A phenylalanine on a loop of the target, a leucine-rich repeat-containing N-terminal plant-type domain-containing protein from Pentapetalae, sits in the middle of the site addressed here. The binder is a nanobody of 112 residues. All structures and binding effects below are model predictions and should not be taken as experimental results.

Target sequence: MPLNWSSPDCCHWEGVACGPNSRVTSLELPVRGLRGSISPSLGNLTYLSHLNLTRNWLSGNLPDVLLSRFTHLGILSSNKLFNERPLSLPLPFSIQVVDLSSNLFTQMIQTSFLKMASALVIFNVSYNFFSGPLHHLSAPVPHS

Starting nanobody: EVQLVESGGGLVQAGGSLRLSCVASGINAGLKMAAWYRQPPGNERDWVATIYEDIKRYADSVKGRFTVSRDNAKNTLYLQMNSLEPEDTATYYCWDRKHPIWGQGTLVTVSS

Backbone model:
């Protein structure tokens, strides 16, 4: 992710949506051939609520600060992302959709990750290399 | 029917080496997205190494000592383990992401 998302002019970029205060609220960049790592600076988008980067070639460690931006929807499926530490930072209470499937994640998902996520409808972590109990390596956990 | 058979484990002294093999059967294009795990006695199964196309990644505890590799013609995944330590004692398993099944594993015991 080489782009600087702090510029006011980014609201006119394809796949970017902004709120009434010209702050980025949504990044929809599926299937864009994006390469490289996700910059932690993406977490500076404090109004971000919807993030979809599915089916790119993103690699590297998933920054902890980005997880705090999963306020409604976070879709990072089908990339080459990994995690150097267990997923332990609690997802925001408001999150409805999390899809991390088909990546290279290896460190376990701790119970704290989901502790606050009472609005979650979709949680998909399948097709990865997670450590821990075998049930965490299987099909997505369904939510009502 | 897809099966994974691990082999090559055994008893070895600290500082020694072993090479583990994992043969996949019933999979025509298997082990391209594969990993080694280990389960120390009385503990959970932990990730050791991943091979994904040309990308290889290792757990911090094994970096520089272990090497994962693949022979596509033999549908076989390898783990070369050098400079073994007693903390490496575990049952070792291979795993294929596309066909998520577990084999019986192969026991590695490292004596001090």
């Amino acid at each position: 992710m080489p782009l600087n998302w702090s510029s006011p002019d980014c609201c006119h970029w394809e796949g970017v949506a902004c709120g009434p205060n010209s702050r980025v609220t949504s990044l929809e960049l599926p299937v864009r051939g994006l390469r490289g790592s996700i910059s932690p600076s993406l977490g500076n988008l404090t109004y971000l609520s919807h993030l979809n980067l599915t089916r790119n070639w993103l690699s590297g460690n998933l920054p902890d600060v980005l997880l705090s931006r999963f306020t409604h929807l976070g879709i990072l499926s089908s990339n080459k992302l990994f995690n150097e530490r267990p997923l332990s930072l609690p997802l925001p209470f408001s999150i409805q959709v999390v899809d991390l499937s088909s990546n290279l994640f290896t460190q376990m998902i701790q119970t704290s990750f989901l502790k606050m996520a009472s609005a979650l409808v979709i949680f998909n972590v399948s097709y990865n290399f997670f450590s821990g109990p075998l049930h965490h390596l299987s099909a997505p956990v369904p939510h009502s | 029917e897809v099966q994974l058979v691990e082999s090559g484990g055994g008893l070895v002294q600290a500082g020694g080496s072993l090479r583990l093999s994992c043969v996949a059967s019933g999979i025509n294009a298997g082990l391209k997205m594969a990993a080694w795990y280990r389960q120390p006695p009385g503990n959970e199964r932990d990730w050791v190494a991943t091979i994904y196309e040309d990308i290889k990644r290792y757990a911090d505890s094994v970096k520089g000592r272990f090497t994962v590799s693949r022979d596509n013609a033999k549908n076989t995944l390898y783990l070369q383990m050098n400079s073994l330590e007693p903390e490496d004692t575990a049952t070792y398993y291979c795993w294929d992401r596309k066909h998520p099944i577990w084999g019986q594993g192969t026991l590695v015991t490292v004596s001090s």

Numbering runs sequentially along each chain and follows no antibody scheme. The central phenylalanine is target F129, and binder A35, Y37, T50, W95 and R97 pack against it. To one side, the binder's CDR2 meets target K80, F82 and L104. Each variant is built on, and compared with, the best design so far, called the parent. All replacements are in the binder.

## Variant 1: M33F

M33F is predicted to weaken binding. In the parent, this CDR1 methionine only grazes target F129, and with phenylalanine there the complex has no reliable pose. A rigid ring may be harder to accommodate here than a flexible chain. The parent stays.

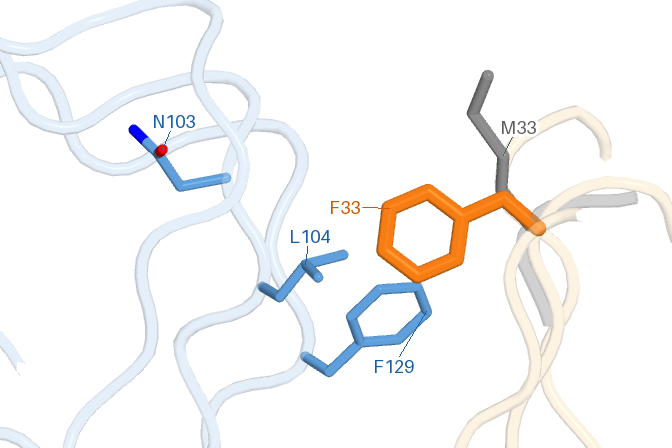
M33F, laid onto the parent's pose near target N103, L104 and F129, with the old side chain gray, the new one orange and target residues blue. These views use one predicted model apiece and draw its polar contacts as dashes; the text counts only contacts that most of the models share.

## Variant 2: K98E

K98E is predicted to strengthen binding. The CDR3 lysine has no lasting contact with the target, while the glutamate brushes target Y127. Elsewhere, binder E44 gains packing on target G132 and binder R97 loses it on target S102. These small shifts do not clearly explain the gain, though reversing the charge beside R97 might help settle the loop. This variant becomes the parent.

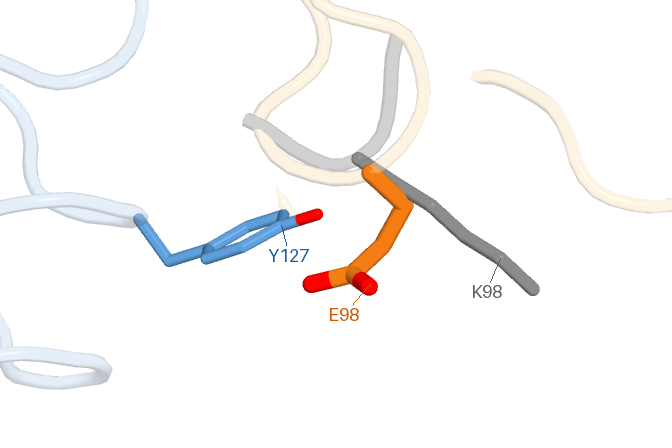
K98E, shown with target Y127.

## Variant 3: A34G+Y52R+P100A

With A34G+Y52R+P100A, predicted binding weakens sharply. In the parent, A34 lightly touches target F129, Y52 in CDR2 packs on target K80 and L104, and P100 in CDR3 packs on target P140. The variant cannot be placed with confidence. Arginine may be repelled by K80, and adding a glycine while removing a proline may loosen the backbone, but the effects cannot be separated. None of them is kept.

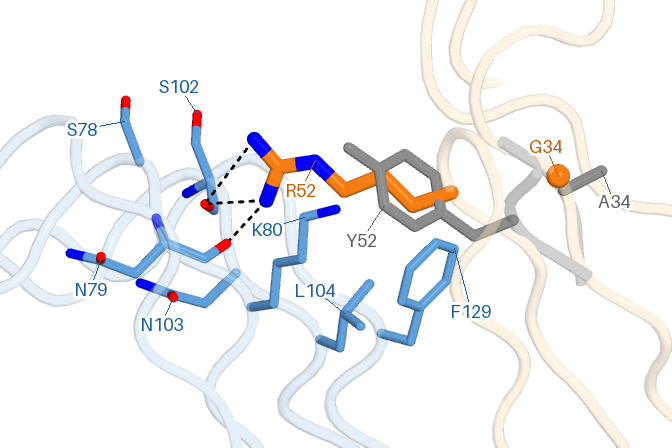
Y52R and A34G, with target residues including K80, L104 and F129.

## Variant 4: W95F

W95F is predicted to strengthen binding greatly. Like the tryptophan, the new CDR3 phenylalanine packs on target F129, and it also reaches target S138 and A139. Framework R45 of the binder gains packing on target H135. The smaller ring probably keeps the aromatic contact while letting the two surfaces fit together more easily. The replacement is carried forward alongside E98.

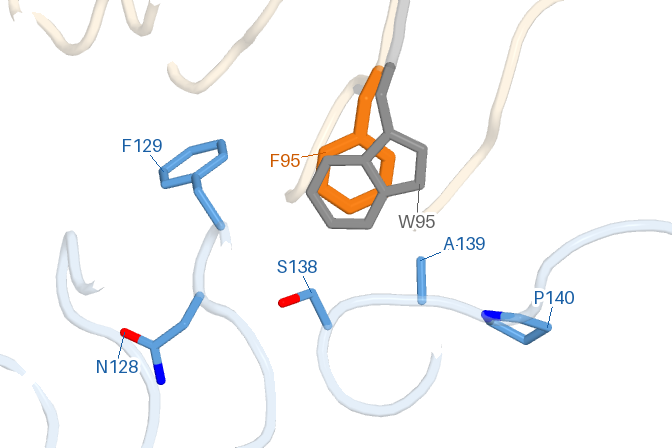
W95F, with target N128, F129, S138, A139 and P140.

## Variant 5: A34W+A35S+P100S

A large weakening of binding is predicted for A34W+A35S+P100S. The parent's A34 skims target F129, A35 packs against that ring, and P100 now rests on target A139. No dependable pose emerges for the variant. Tryptophan may crowd CDR1, and serine at 35 brings a hydroxyl to a nonpolar contact, but the loss belongs to the set as a whole. The parent is unchanged.

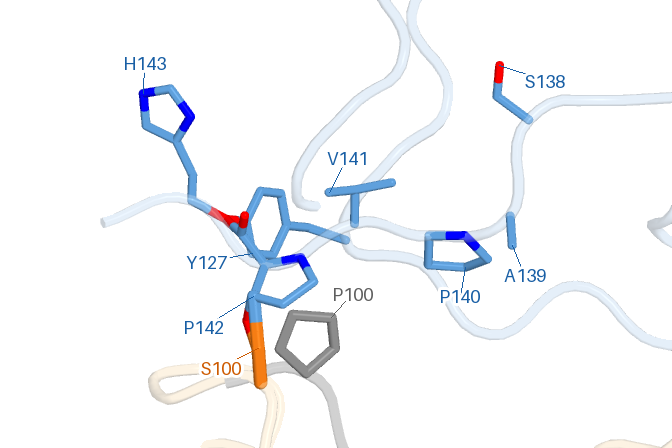
P100S, with target Y127 and the stretch from S138 to H143.

## Variant 6: M33F

On the parent carrying F95 and E98, M33F is predicted to weaken binding. This time the complex keeps a pose, and the phenylalanine makes only the same glancing contact with target F129 as the methionine. The ring adds no useful packing, and the contacts do not show why it costs anything. M33 stays.

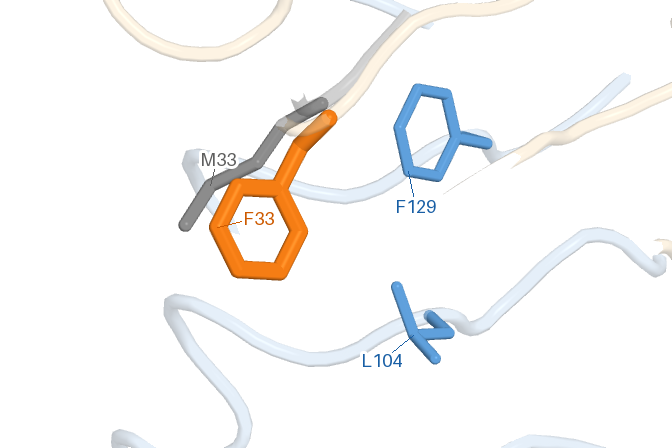
M33F, beside target L104 and F129.

## Variant 7: R57N

R57N is predicted to weaken binding. The CDR2 arginine packs on target F82, whereas asparagine hardly reaches it. Arginine's long chain and flat, charged tip are well suited to lying against an aromatic ring, so the shorter side chain likely gives up a useful contact. R57 is retained.

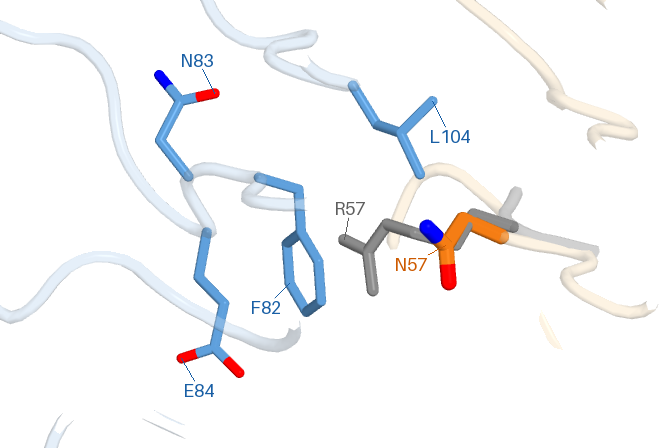
R57N, with target F82, N83, E84 and L104.

## Variant 8: G30N+M33F+A34V

G30N+M33F+A34V leaves predicted binding about the same. Position 30 makes no steady target contact as either glycine or asparagine, and positions 33 and 34 stay at the fringe of target F129. The other replacements may offset the cost of M33F alone, but the contacts show no mechanism for this. The parent stands.

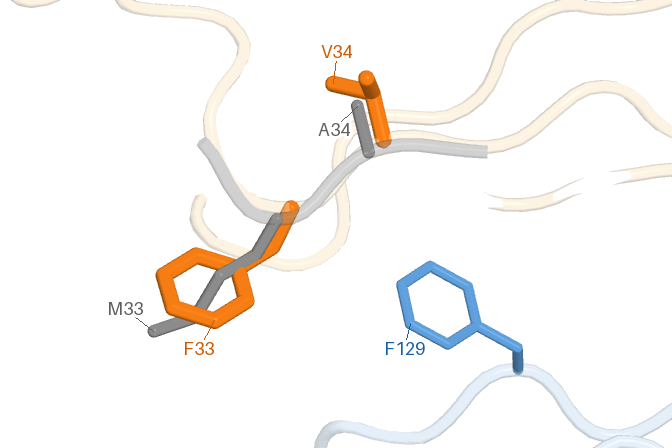
M33F and A34V, near target F129.

## Variant 9: G30N+Y52A+P100Q

G30N+Y52A+P100Q is predicted to strengthen binding. N30 stays clear of the target. Alanine at 52 keeps the tyrosine's packing on target L104 but gives up target K80, and glutamine at 100 packs on target Y127 where proline met A139. Binder E44 loses its contact with target G132, and binder R45 and W102 lose theirs with target H135.

Less bulk in CDR2 or the new CDR3 contact could account for the gain, but no replacement is tested alone. All three pass into the new parent.

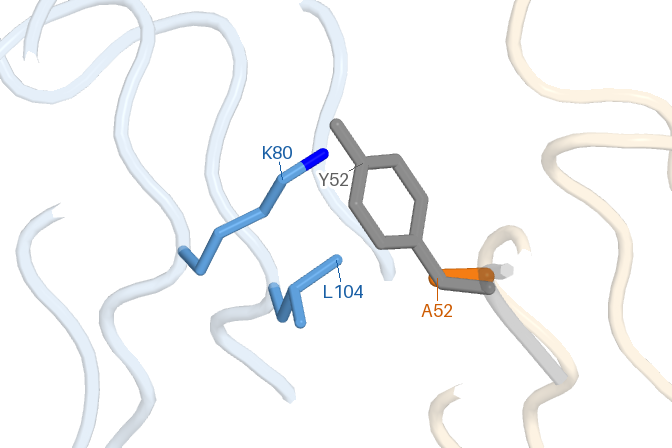
Y52A, with target K80 and L104.

## Variant 10: K32D+M33F+A34V

For K32D+M33F+A34V, the prediction is essentially unchanged binding. Neither lysine nor aspartate at 32 holds on to the target. Position 33, which now grazes target K80 and F129, retains only the F129 touch, and V34 is as marginal as A34. Binder E53 gains packing on target K80 without a net benefit. The set is not adopted.

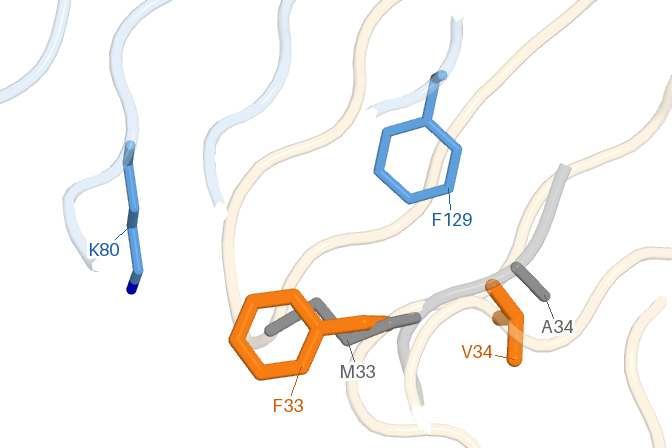
M33F and A34V, with target K80 and F129.

## Variant 11: M33F

On the current parent, M33F has no appreciable effect on predicted binding. Both side chains just brush target K80 and F129. The earlier penalty is gone, which suggests that tolerance for the ring depends on the surrounding residues, although these contacts do not reveal which ones. With nothing gained, methionine remains.

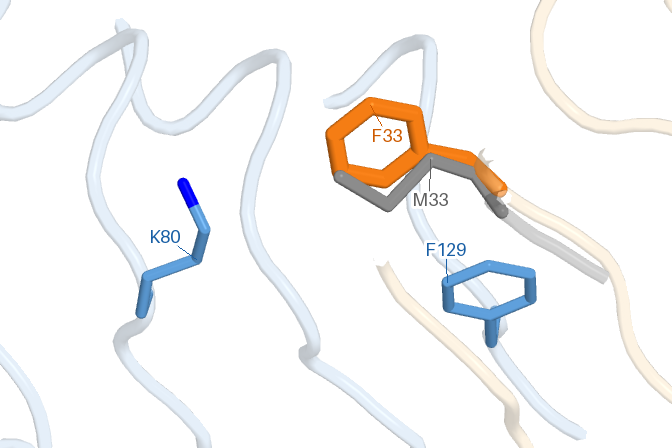
M33F, near target K80 and F129.

## Variant 12: F95E

F95E is predicted to weaken binding severely. The parent's phenylalanine packs on target F129, and the glutamate variant has no trustworthy pose. The likely reason is that it removes a ring-to-ring contact and puts a charge, which is costly to strip of water, against a nonpolar side chain. F95 is kept.

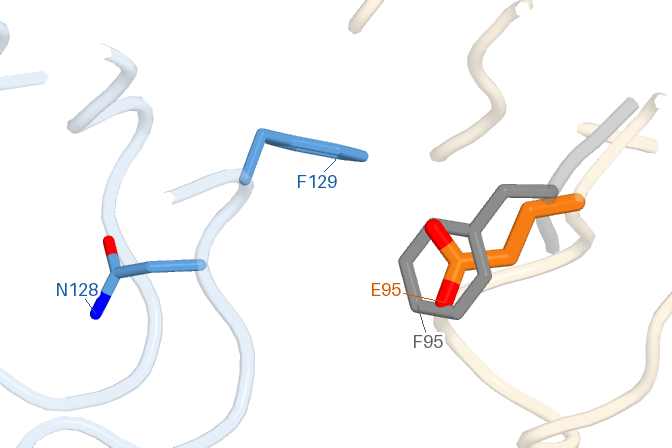
F95E, with target N128 and F129.

## Variant 13: E53K

Predicted binding weakens greatly with E53K. This CDR2 glutamate forms a salt bridge with target K80 in the starting design, but only lightly touches it in the parent. With lysine, the pose becomes uncertain. Charges act beyond direct contact, so trading attraction to K80 for repulsion is a plausible cause. The parent keeps E53.

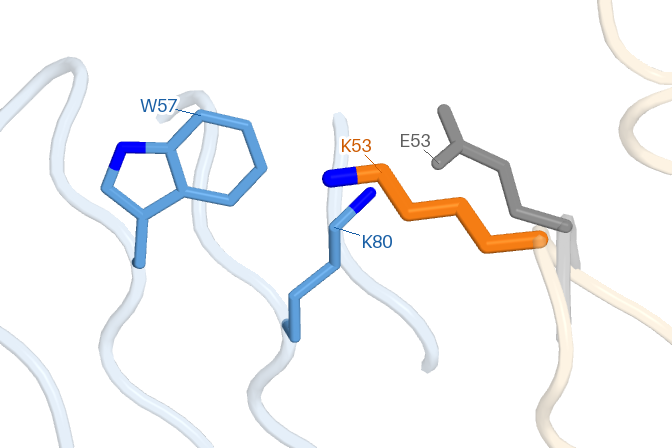
E53K, laid onto the parent's pose, with target W57 and K80.

## Variant 14: F95W

F95W, which restores the starting residue, is predicted to weaken binding. Both rings pack on target F129, so the contacts alone do not distinguish them. Phenylalanine is now favored over tryptophan in two different backgrounds, suggesting that the space beside F129 suits the smaller ring. The parent is retained.

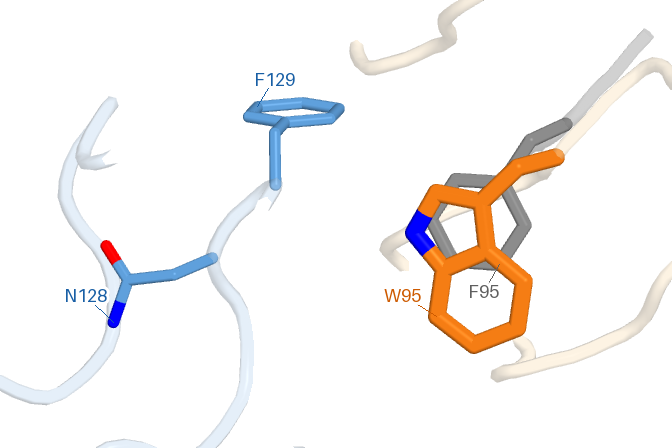
F95W, with target N128 and F129.

## Variant 15: M33F+A34V+K56L

M33F+A34V+K56L is predicted to bind about as well as the parent. F33 adds a faint touch on target L104 to those on K80 and F129, and V34 still only skims F129. Position 56 in CDR2 has no steady contact as lysine or leucine. The added hydrophobic surface apparently finds little to pack against, and the replacements are dropped.

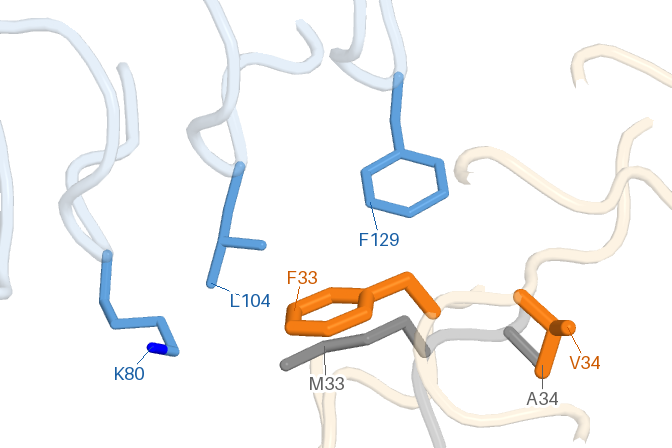
M33F and A34V, with target K80, L104 and F129.

## Variant 16: K32D

K32D makes little difference to predicted binding. Neither side chain at this CDR1 position contacts the target consistently. Unlike position 53, it tolerates a charge reversal, probably because it lies away from the target surface. K32 stays.

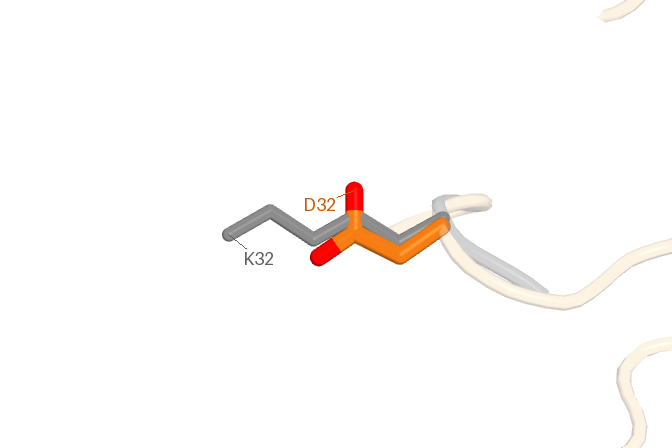
K32D, with no target residue close enough to be drawn.

## Variant 17: M33F+A34V+H99R

With M33F+A34V+H99R, predicted binding holds roughly level. F33 grazes target L104 and F129 where methionine grazes K80 and F129, and V34 remains at the edge of F129. Position 99 in CDR3 has no lasting contact as histidine or arginine. No firm interaction is added, and the parent stays.

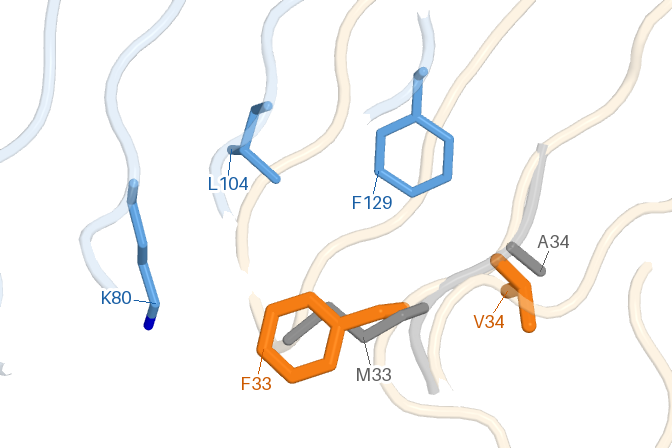
M33F and A34V, near target K80, L104 and F129.

## The resulting design

The best design overall is variant 9, which carries G30N+Y52A+W95F+K98E+P100Q relative to the start. It is predicted to bind far more strongly than the starting nanobody, and its interface is modelled with confidence.

Final nanobody: EVQLVESGGGLVQAGGSLRLSCVASGINANLKMAAWYRQPPGNERDWVATIAEDIKRYADSVKGRFTVSRDNAKNTLYLQMNSLEPEDTATYYCFDREHQIWGQGTLVTVSS

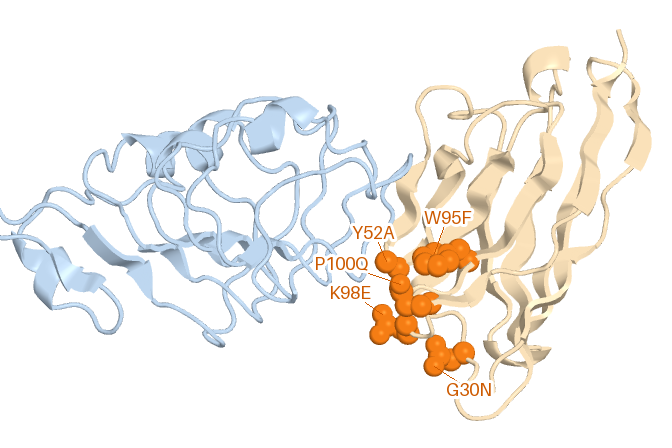
The whole final complex, with the target pale blue, the binder pale orange and side chains that differ from the start as orange spheres.

## What this target wants from a binder

The predictions favor a close, largely nonpolar fit around target F129, supplied by binder A35, Y37, T50, F95 and the long chain of R97. Position 95 has the clearest preference: phenylalanine over the bulkier tryptophan, with glutamate strongly disfavored.

Hydrogen bonds to the target backbone frame this core. Binder Y37 bonds to target F129 and F130, and binder R97 to N103 and Y127. Binder W47 packs on target T106 and makes a backbone hydrogen bond to S131, while binder E44 packs on P133. These binder residues are never varied, so their importance is inferred from the structure alone.

In CDR2, the predictions favor an acidic residue at 53 near target K80 and a long arginine at 57 against target F82. Binder I55 packs on target K80 and L104, and alanine at 52 is enough to meet L104. In CDR3, glutamate is favored over lysine at 98. Q100 packs on target Y127, but like A52 and N30 it is supported only as part of a combination.

The changes to avoid are a positive charge at 53, a negative one at 95 and a short asparagine at 57. The combinations containing Y52R or A34W also fare very poorly in the predictions, though the responsible replacement is unknown. Phenylalanine at 33 is neutral at best, and the variants that change 32, 56 or 99, all outside the interface, bring no predicted gain.